Mutating a nanobody against the toxin CcdB

A loop histidine, able both to hydrogen bond and to pack with its ring, is perhaps the most distinctive residue of this site on CcdB, a toxin from Azospirillaceae. Every structure and binding outcome here was computed rather than measured.

The target: MRHLDVCINPDAAGSPDHPVPYLLVVQGDHVEVATSRVVIPLARLHPGSPVARELTPVVEVAGERLVVMSPLIAGIPVRDIGPAVASLTERHSEIRRAIDVLTGDF

The starting nanobody: QVQLVESGGGLVQPGGSLRLSCAASGFTFSSYGMTWVRQAPGKGPEWIAVIYFDIAFYRTDSTKGRFTISRDNAKNTLYLQMTSLKPEDTALYYCAKDRGPFGRPEYRGPGTQVTVSS

Structure prediction before any mutation:
């Protein structure tokens, strides 16, 4: 799995109502950690979803609109990350900006 | 030996309010997502709210406007504040411990009955 791969959340598999269908890999490709990856969950967009412009941008994966839930950024075991099904490399600047906002870079 | 015990259900008139509680033990409560699920008579289970750390998600806008999920990590307790209750909210309400930080419910309690009726 590579930087900005959109991976299946295995715990959402077979549950179309689960709020977090995908995990976005935000760990840089040059960071060689074998056991874990830093991810941001991609959450289903619902009325009342917490959307804060630059911090939590909205993206589209497989025809579905999802919120990049940057405040929920986490390192998780590789075994808890499913296969890559898309990439957000075309949205790189927006994802980078969200992380900068999260970490205090204005 | 995860244990979850729901309470606070009961019979209430339309427009009324209830606060459900879920006492949790047997795991590090603050490290897991927690979910409220309900099951109406003759229907399958339906998640209605989940809280990851302090960020809440709600399945429908009408549920978000009437229901509020919260947690008290010091008391190992999950809450669901329900207001403006409607007959269609009648169901058995369960709290559930999610698997991992973004997982689906893996353990649930026996539930507490909410009945909204004139």

Numbering runs sequentially along each chain and follows no antibody scheme. All mutations were in the binder, each made on the best design so far, the incumbent. The starting nanobody could not be placed reliably on the target.

The first design, bearing phenylalanine 53 to glycine and aspartate 54 to serine in CDR2, plus aspartate 98 to asparagine in CDR3, far outperformed the start in prediction and became the incumbent. A defined pose appeared, although Gly53 only grazed target Leu72 and the other two made no lasting contact. Shedding a bulky ring and two negative charges may have let the loops approach a site containing several aspartates.

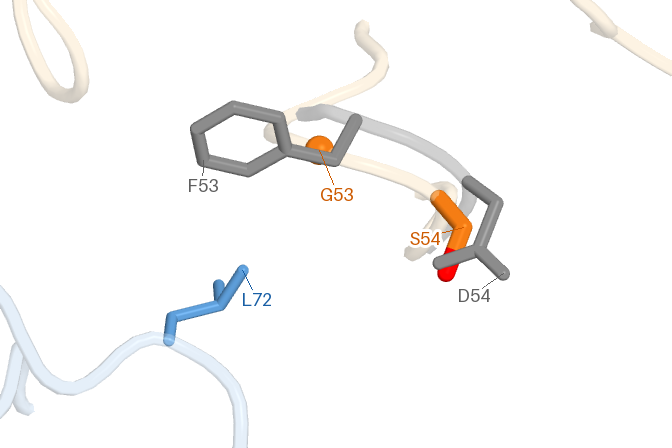
Phenylalanine 53 to glycine and aspartate 54 to serine with target Leu72, old side chains in gray, new in orange and target in blue. The close-ups each come from a single predicted structure, whose polar contacts are dashed; some don't hold up in repeat predictions, and the text doesn't count them.

Per the model, valine 50 to glutamine and alanine 56 to leucine in CDR2, with phenylalanine 102 to serine in CDR3, probably lowered affinity sharply. The pose was lost. Binder Phe102 had lain against target Val20, Leu23, Pro41, Leu72 and Ala74, a hydrophobic surface that serine could hardly cover. That seemed the likeliest cause, since binder Val50 and Ala56 had made little or no contact.

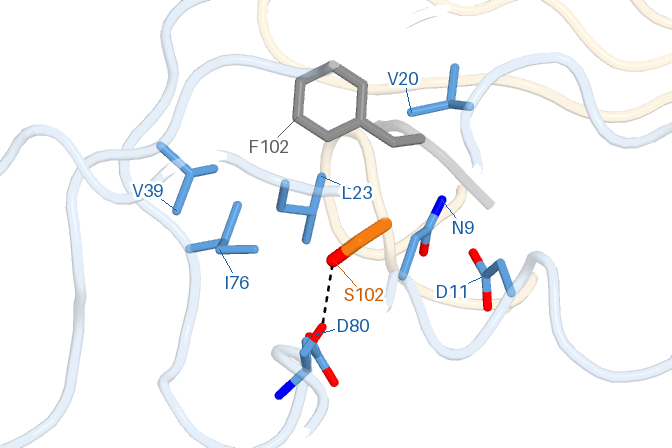
Phenylalanine 102 to serine, with target Val20, Leu23, Val39 and Ile76.

With phenylalanine 57 to glycine in CDR2, and arginine 99 to threonine and proline 101 to serine in CDR3, predicted recognition was poorer than in the incumbent. The binder shifted, giving up Phe57's packing against target Pro19, Ala43, Met69 and Leu72, Arg99's salt bridge to target Asp11, and most of Pro101's contact with target Ile76. Any of these losses could have mattered.

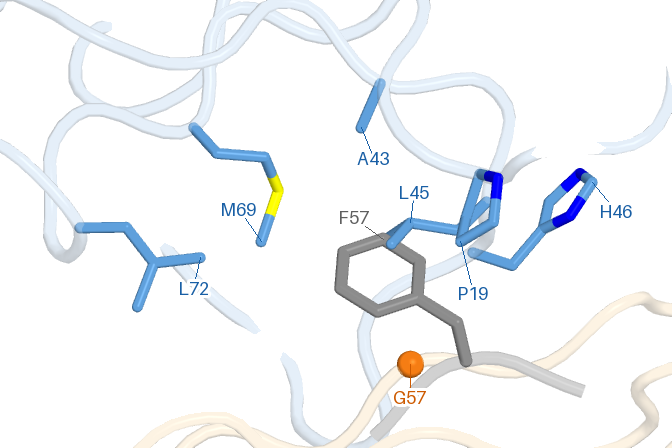
Phenylalanine 57 to glycine, with target Pro19, Ala43, Met69 and Leu72.

Tyrosine 52 to phenylalanine in CDR2, with arginine 99 to lysine and glycine 103 to serine in CDR3, probably impaired modelled binding severely. No reliable pose remained. Binder Tyr52 and the Gly103 backbone had both hydrogen bonded to target His18, while Arg99 had paired with target Asp11, so three modest substitutions put three polar contacts at risk together.

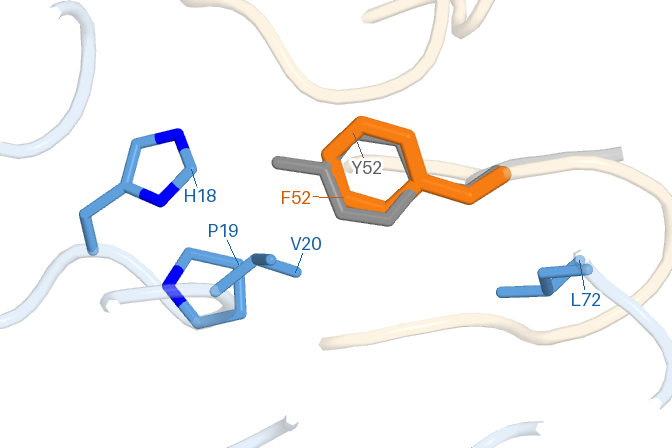
Tyrosine 52 to phenylalanine, with target His18, Pro19, Val20 and Leu72.

Bearing tyrosine 52 to phenylalanine alone, the binder was predicted to bind more strongly, and it became the incumbent. Without its hydroxyl, the ring traded the hydrogen bond for packing against target His18 and Pro19, while keeping Val20 and Leu72. Nonpolar contact apparently served better in this setting. That pointed to binder Lys99, Ser103 or the combination as the previous design's trouble.

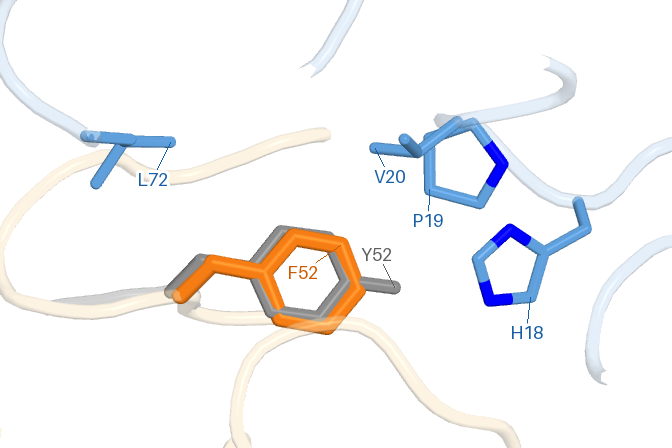
Tyrosine 52 to phenylalanine, beside target His18, Pro19, Val20 and Leu72.

Computationally, the binder carrying phenylalanine 52 to tyrosine, tyrosine 58 to proline in CDR2 and proline 101 to leucine bound favorably compared with the incumbent, and replaced it. The restored hydroxyl found new partners, target Asn9 and Asp11. Binder Pro58 made no steady contact, and Leu101 merely brushed target Ala74 where proline had packed against Ile76. Binder Phe57 gained target Val20 and Met69 but lost Ala43. Adding one proline and removing another may have reshaped the loops so that the hydroxyl became useful, though no mutation could be credited alone.

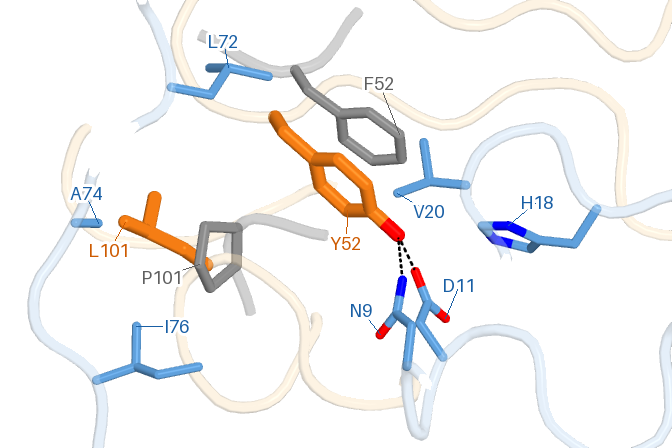
Phenylalanine 52 to tyrosine and proline 101 to leucine, with target Asn9, Asp11, Ala74 and Ile76.

In the design with glycine 53 to phenylalanine, leucine 101 to proline and, also in CDR3, arginine 104 to lysine, predicted recognition was poorer. The new side chains packed against target Leu72, Ile76 and Pro10 respectively. However, binder Tyr52 left target Leu72, and binder Ile55 and Phe57 left target Met69, so the new packing may have displaced more valuable contacts.

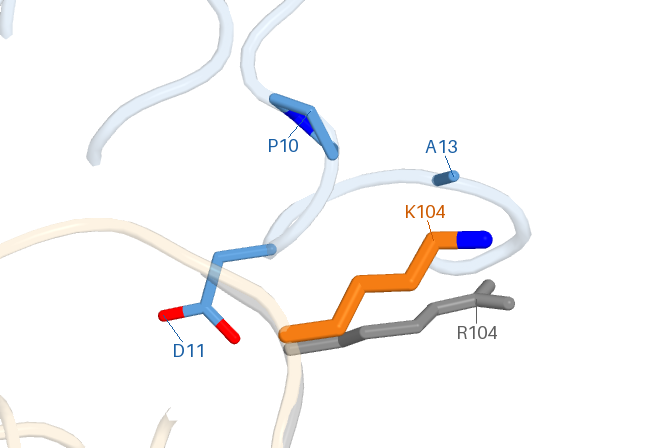
Arginine 104 to lysine, with target Pro10, Asp11 and Ala13.

The binder bearing phenylalanine 57 to leucine, leucine 101 to proline and glycine 103 to leucine fell far below the incumbent in prediction. It had no dependable pose. Phe57 had spanned target Pro19, Val20, Met69 and Leu72, which a smaller leucine might cover poorly. Gly103 had lain close to target Asp11, where a large side chain may not have fitted.

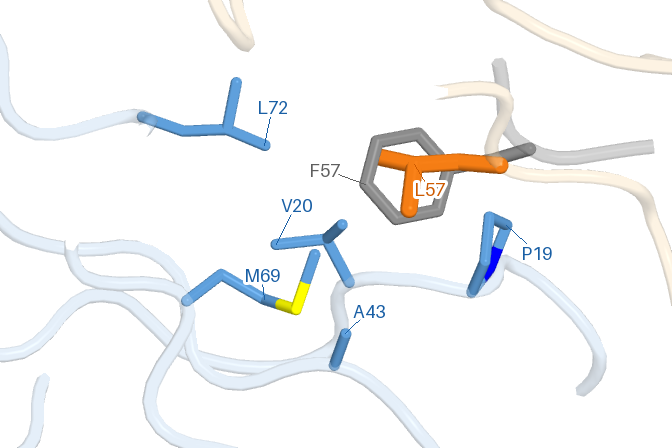
Phenylalanine 57 to leucine, with target Pro19, Val20, Met69 and Leu72.

Per the model, phenylalanine 57 to tyrosine, with glycine 103 to glutamate and proline 105 to threonine in CDR3, probably lowered affinity greatly. The binder could no longer be placed with confidence. Gly103 and Pro105 had both skimmed target Asp11, which could repel a glutamate, and the added hydroxyl at 57 may have suited its nonpolar surroundings badly.

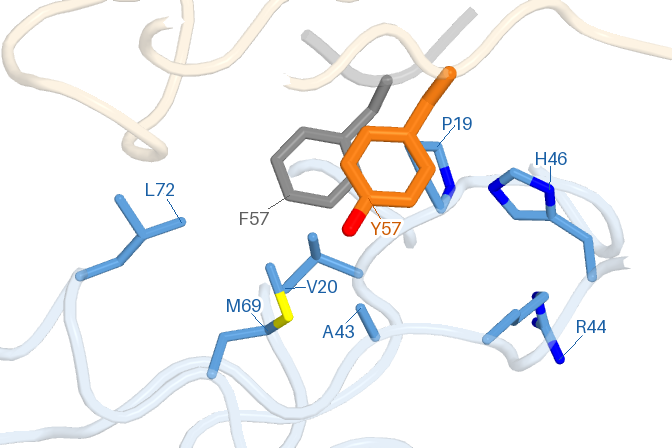
Phenylalanine 57 to tyrosine, with target Pro19, Val20, Met69 and Leu72.

Glycine 53 to phenylalanine, proline 58 to tyrosine and asparagine 98 to aspartate together probably impaired computed binding severely. These three returns to the starting sequence left no convincing pose. In the incumbent, Asn98 hydrogen bonded to target Asp11, so aspartate would have set two negative charges side by side. Binder Gly53 and Pro58 had no steady contacts but may have supported the shape of CDR2.

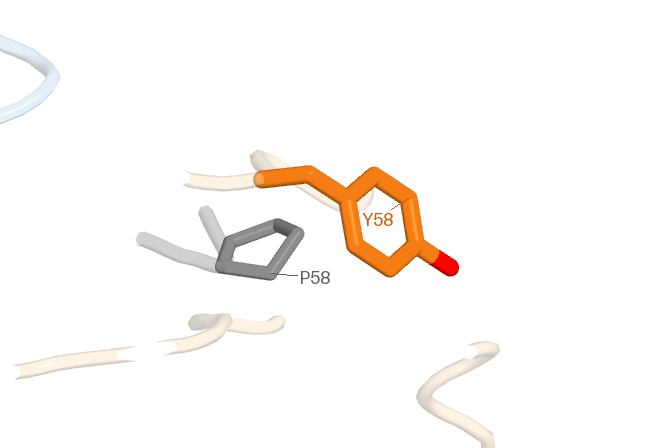
Proline 58 to tyrosine, with no target residue near enough to draw.

Bearing arginine 59 to lysine in CDR2, asparagine 98 to phenylalanine and arginine 104 to leucine, the binder was predicted to bind far less strongly. Its placement became uncertain. Arg59 had formed a salt bridge with target Asp17, which the shorter lysine might not reproduce. The other two mutations replaced polar groups near target Asp11 with hydrophobic ones, poor company for a carboxylate.

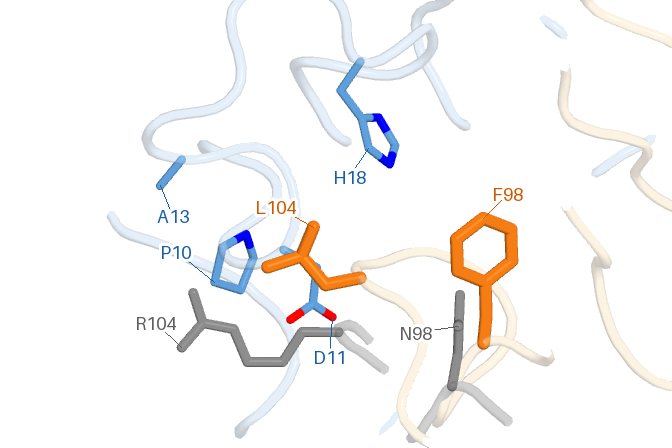
Arginine 104 to leucine and asparagine 98 to phenylalanine, with target Pro10, Asp11, Ala13 and His18.

Computationally, the binder carrying valine 50 to isoleucine, tyrosine 52 to aspartate and isoleucine 55 to leucine, all in CDR2, bound very unfavorably compared with the incumbent. No clear pose emerged. Aspartate was the main suspect, since it removed the ring from target Val20 and Leu72 and brought an acid toward Asp11. Altering binder Ile55, which had rested on target Met69 and Leu72, may have contributed.

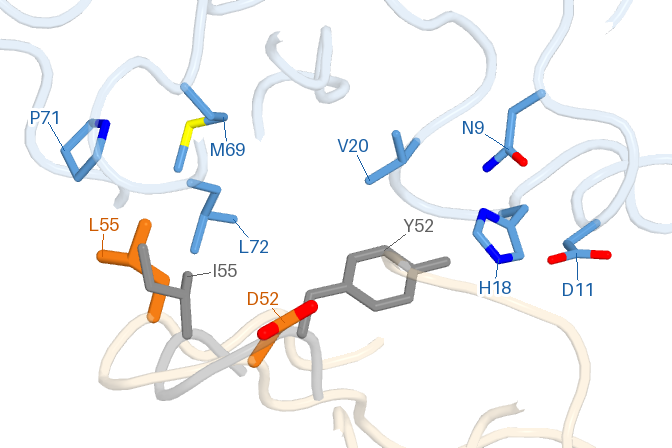
Tyrosine 52 to aspartate and isoleucine 55 to leucine, with target Asp11, Val20, Met69 and Leu72.

The binder bearing only arginine 104 to lysine underperformed the incumbent in prediction. Arginine had lightly touched target Pro10, Asp11 and Ala13, whereas lysine packed against Asp11 and made a backbone hydrogen bond to it. With charge kept and contact apparently closer, the contacts did not explain the decline.

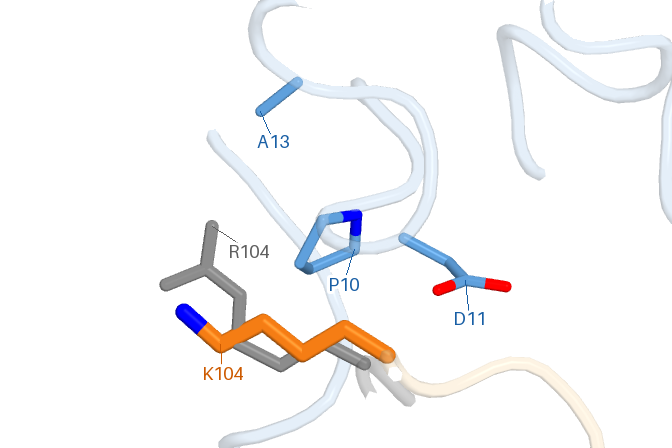
Arginine 104 to lysine, beside target Pro10, Asp11 and Ala13.

Per the model, glycine 53 to phenylalanine alone probably lowered affinity. The ring reached target Leu72 where glycine had made no steady contact, and binder Trp47 gained target Asp17. Extra contact again brought no benefit, perhaps because CDR2 relied on glycine's small size or backbone freedom.

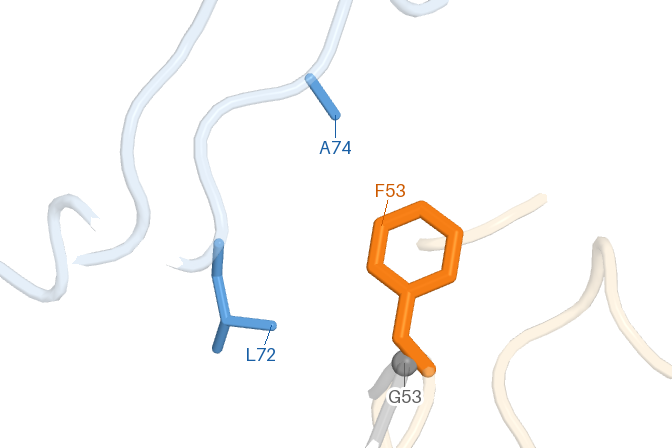
Glycine 53 to phenylalanine, with target Leu72 and Ala74.

With serine 54 to aspartate, asparagine 98 to aspartate and proline 105 to alanine, predicted recognition was far poorer. None of the new residues held a target contact. Position 98 lost its hydrogen bond to target Asp11, and binder Tyr52 switched from target Asn9 and Asp11 back to His18. Added negative charge plausibly broke up this polar network.

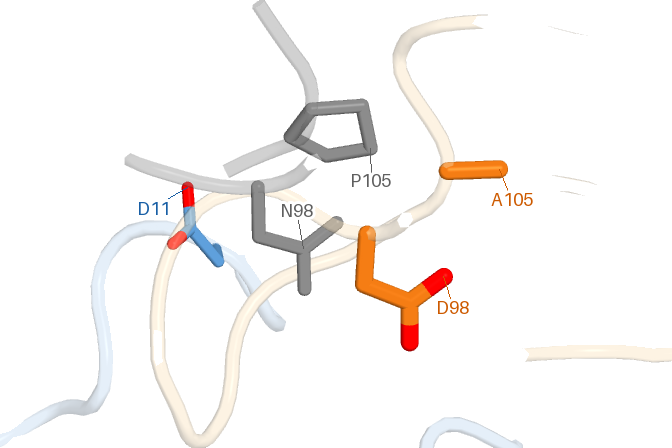
Asparagine 98 to aspartate and proline 105 to alanine, with target Asp11.

Tyrosine 52 to valine, by itself, probably impaired modelled binding greatly. Valine still met target Leu72 but lost Val20 and the hydrogen bonds to Asn9 and Asp11, while binder Phe57 slipped off target Val20 and Met69. Hydrophobicity alone seemed insufficient here without an aromatic ring's reach.

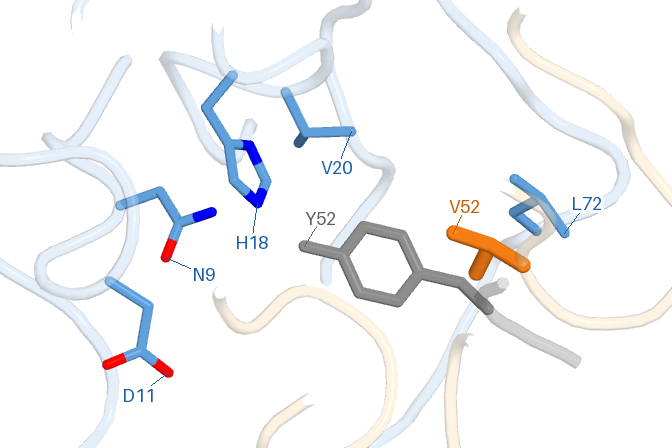
Tyrosine 52 to valine, with target Asn9, Asp11, Val20 and Leu72.

The sixth design was the best overall, predicted to bind far better than the start, with a moderately confident interface. It carried Gly53, Ser54, Pro58, Asn98 and Leu101, with position 52 back at tyrosine.

Its sequence: QVQLVESGGGLVQPGGSLRLSCAASGFTFSSYGMTWVRQAPGKGPEWIAVIYGSIAFPRTDSTKGRFTISRDNAKNTLYLQMTSLKPEDTALYYCAKNRGLFGRPEYRGPGTQVTVSS

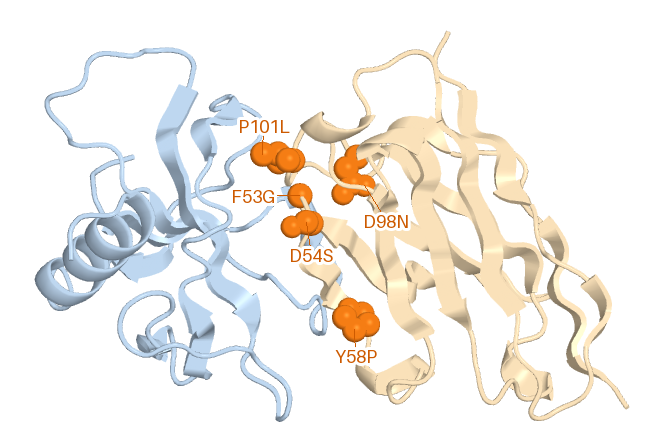
The whole final complex, target in pale blue and binder in pale orange, with side chains that differ from the start as orange spheres.

The predictions favored a binder with a hydrophobic center: Phe57 and Ile55 over target Met69 and Leu72, Phe102 against target Leu23, Val39, Pro41 and Ile76, and framework Trp47 on target His18 and Pro19. Position 52 called for an aromatic ring, with tyrosine featuring in the best design, where its hydroxyl reached target Asn9 and Asp11. Around that center, the target's aspartates were met by hydrogen bond donors or positive charges, with binder Asn98 at Asp11, Arg59 at Asp17 and Arg99, in the final pose, at Asp80.

Single mutations argued against valine at 52, phenylalanine at 53 and lysine at 104, even though the latter two added contacts. Combined mutations suggested, less firmly, keeping both Phe57 and Phe102, leaving glycine at 103, and avoiding acidic side chains near target Asp11.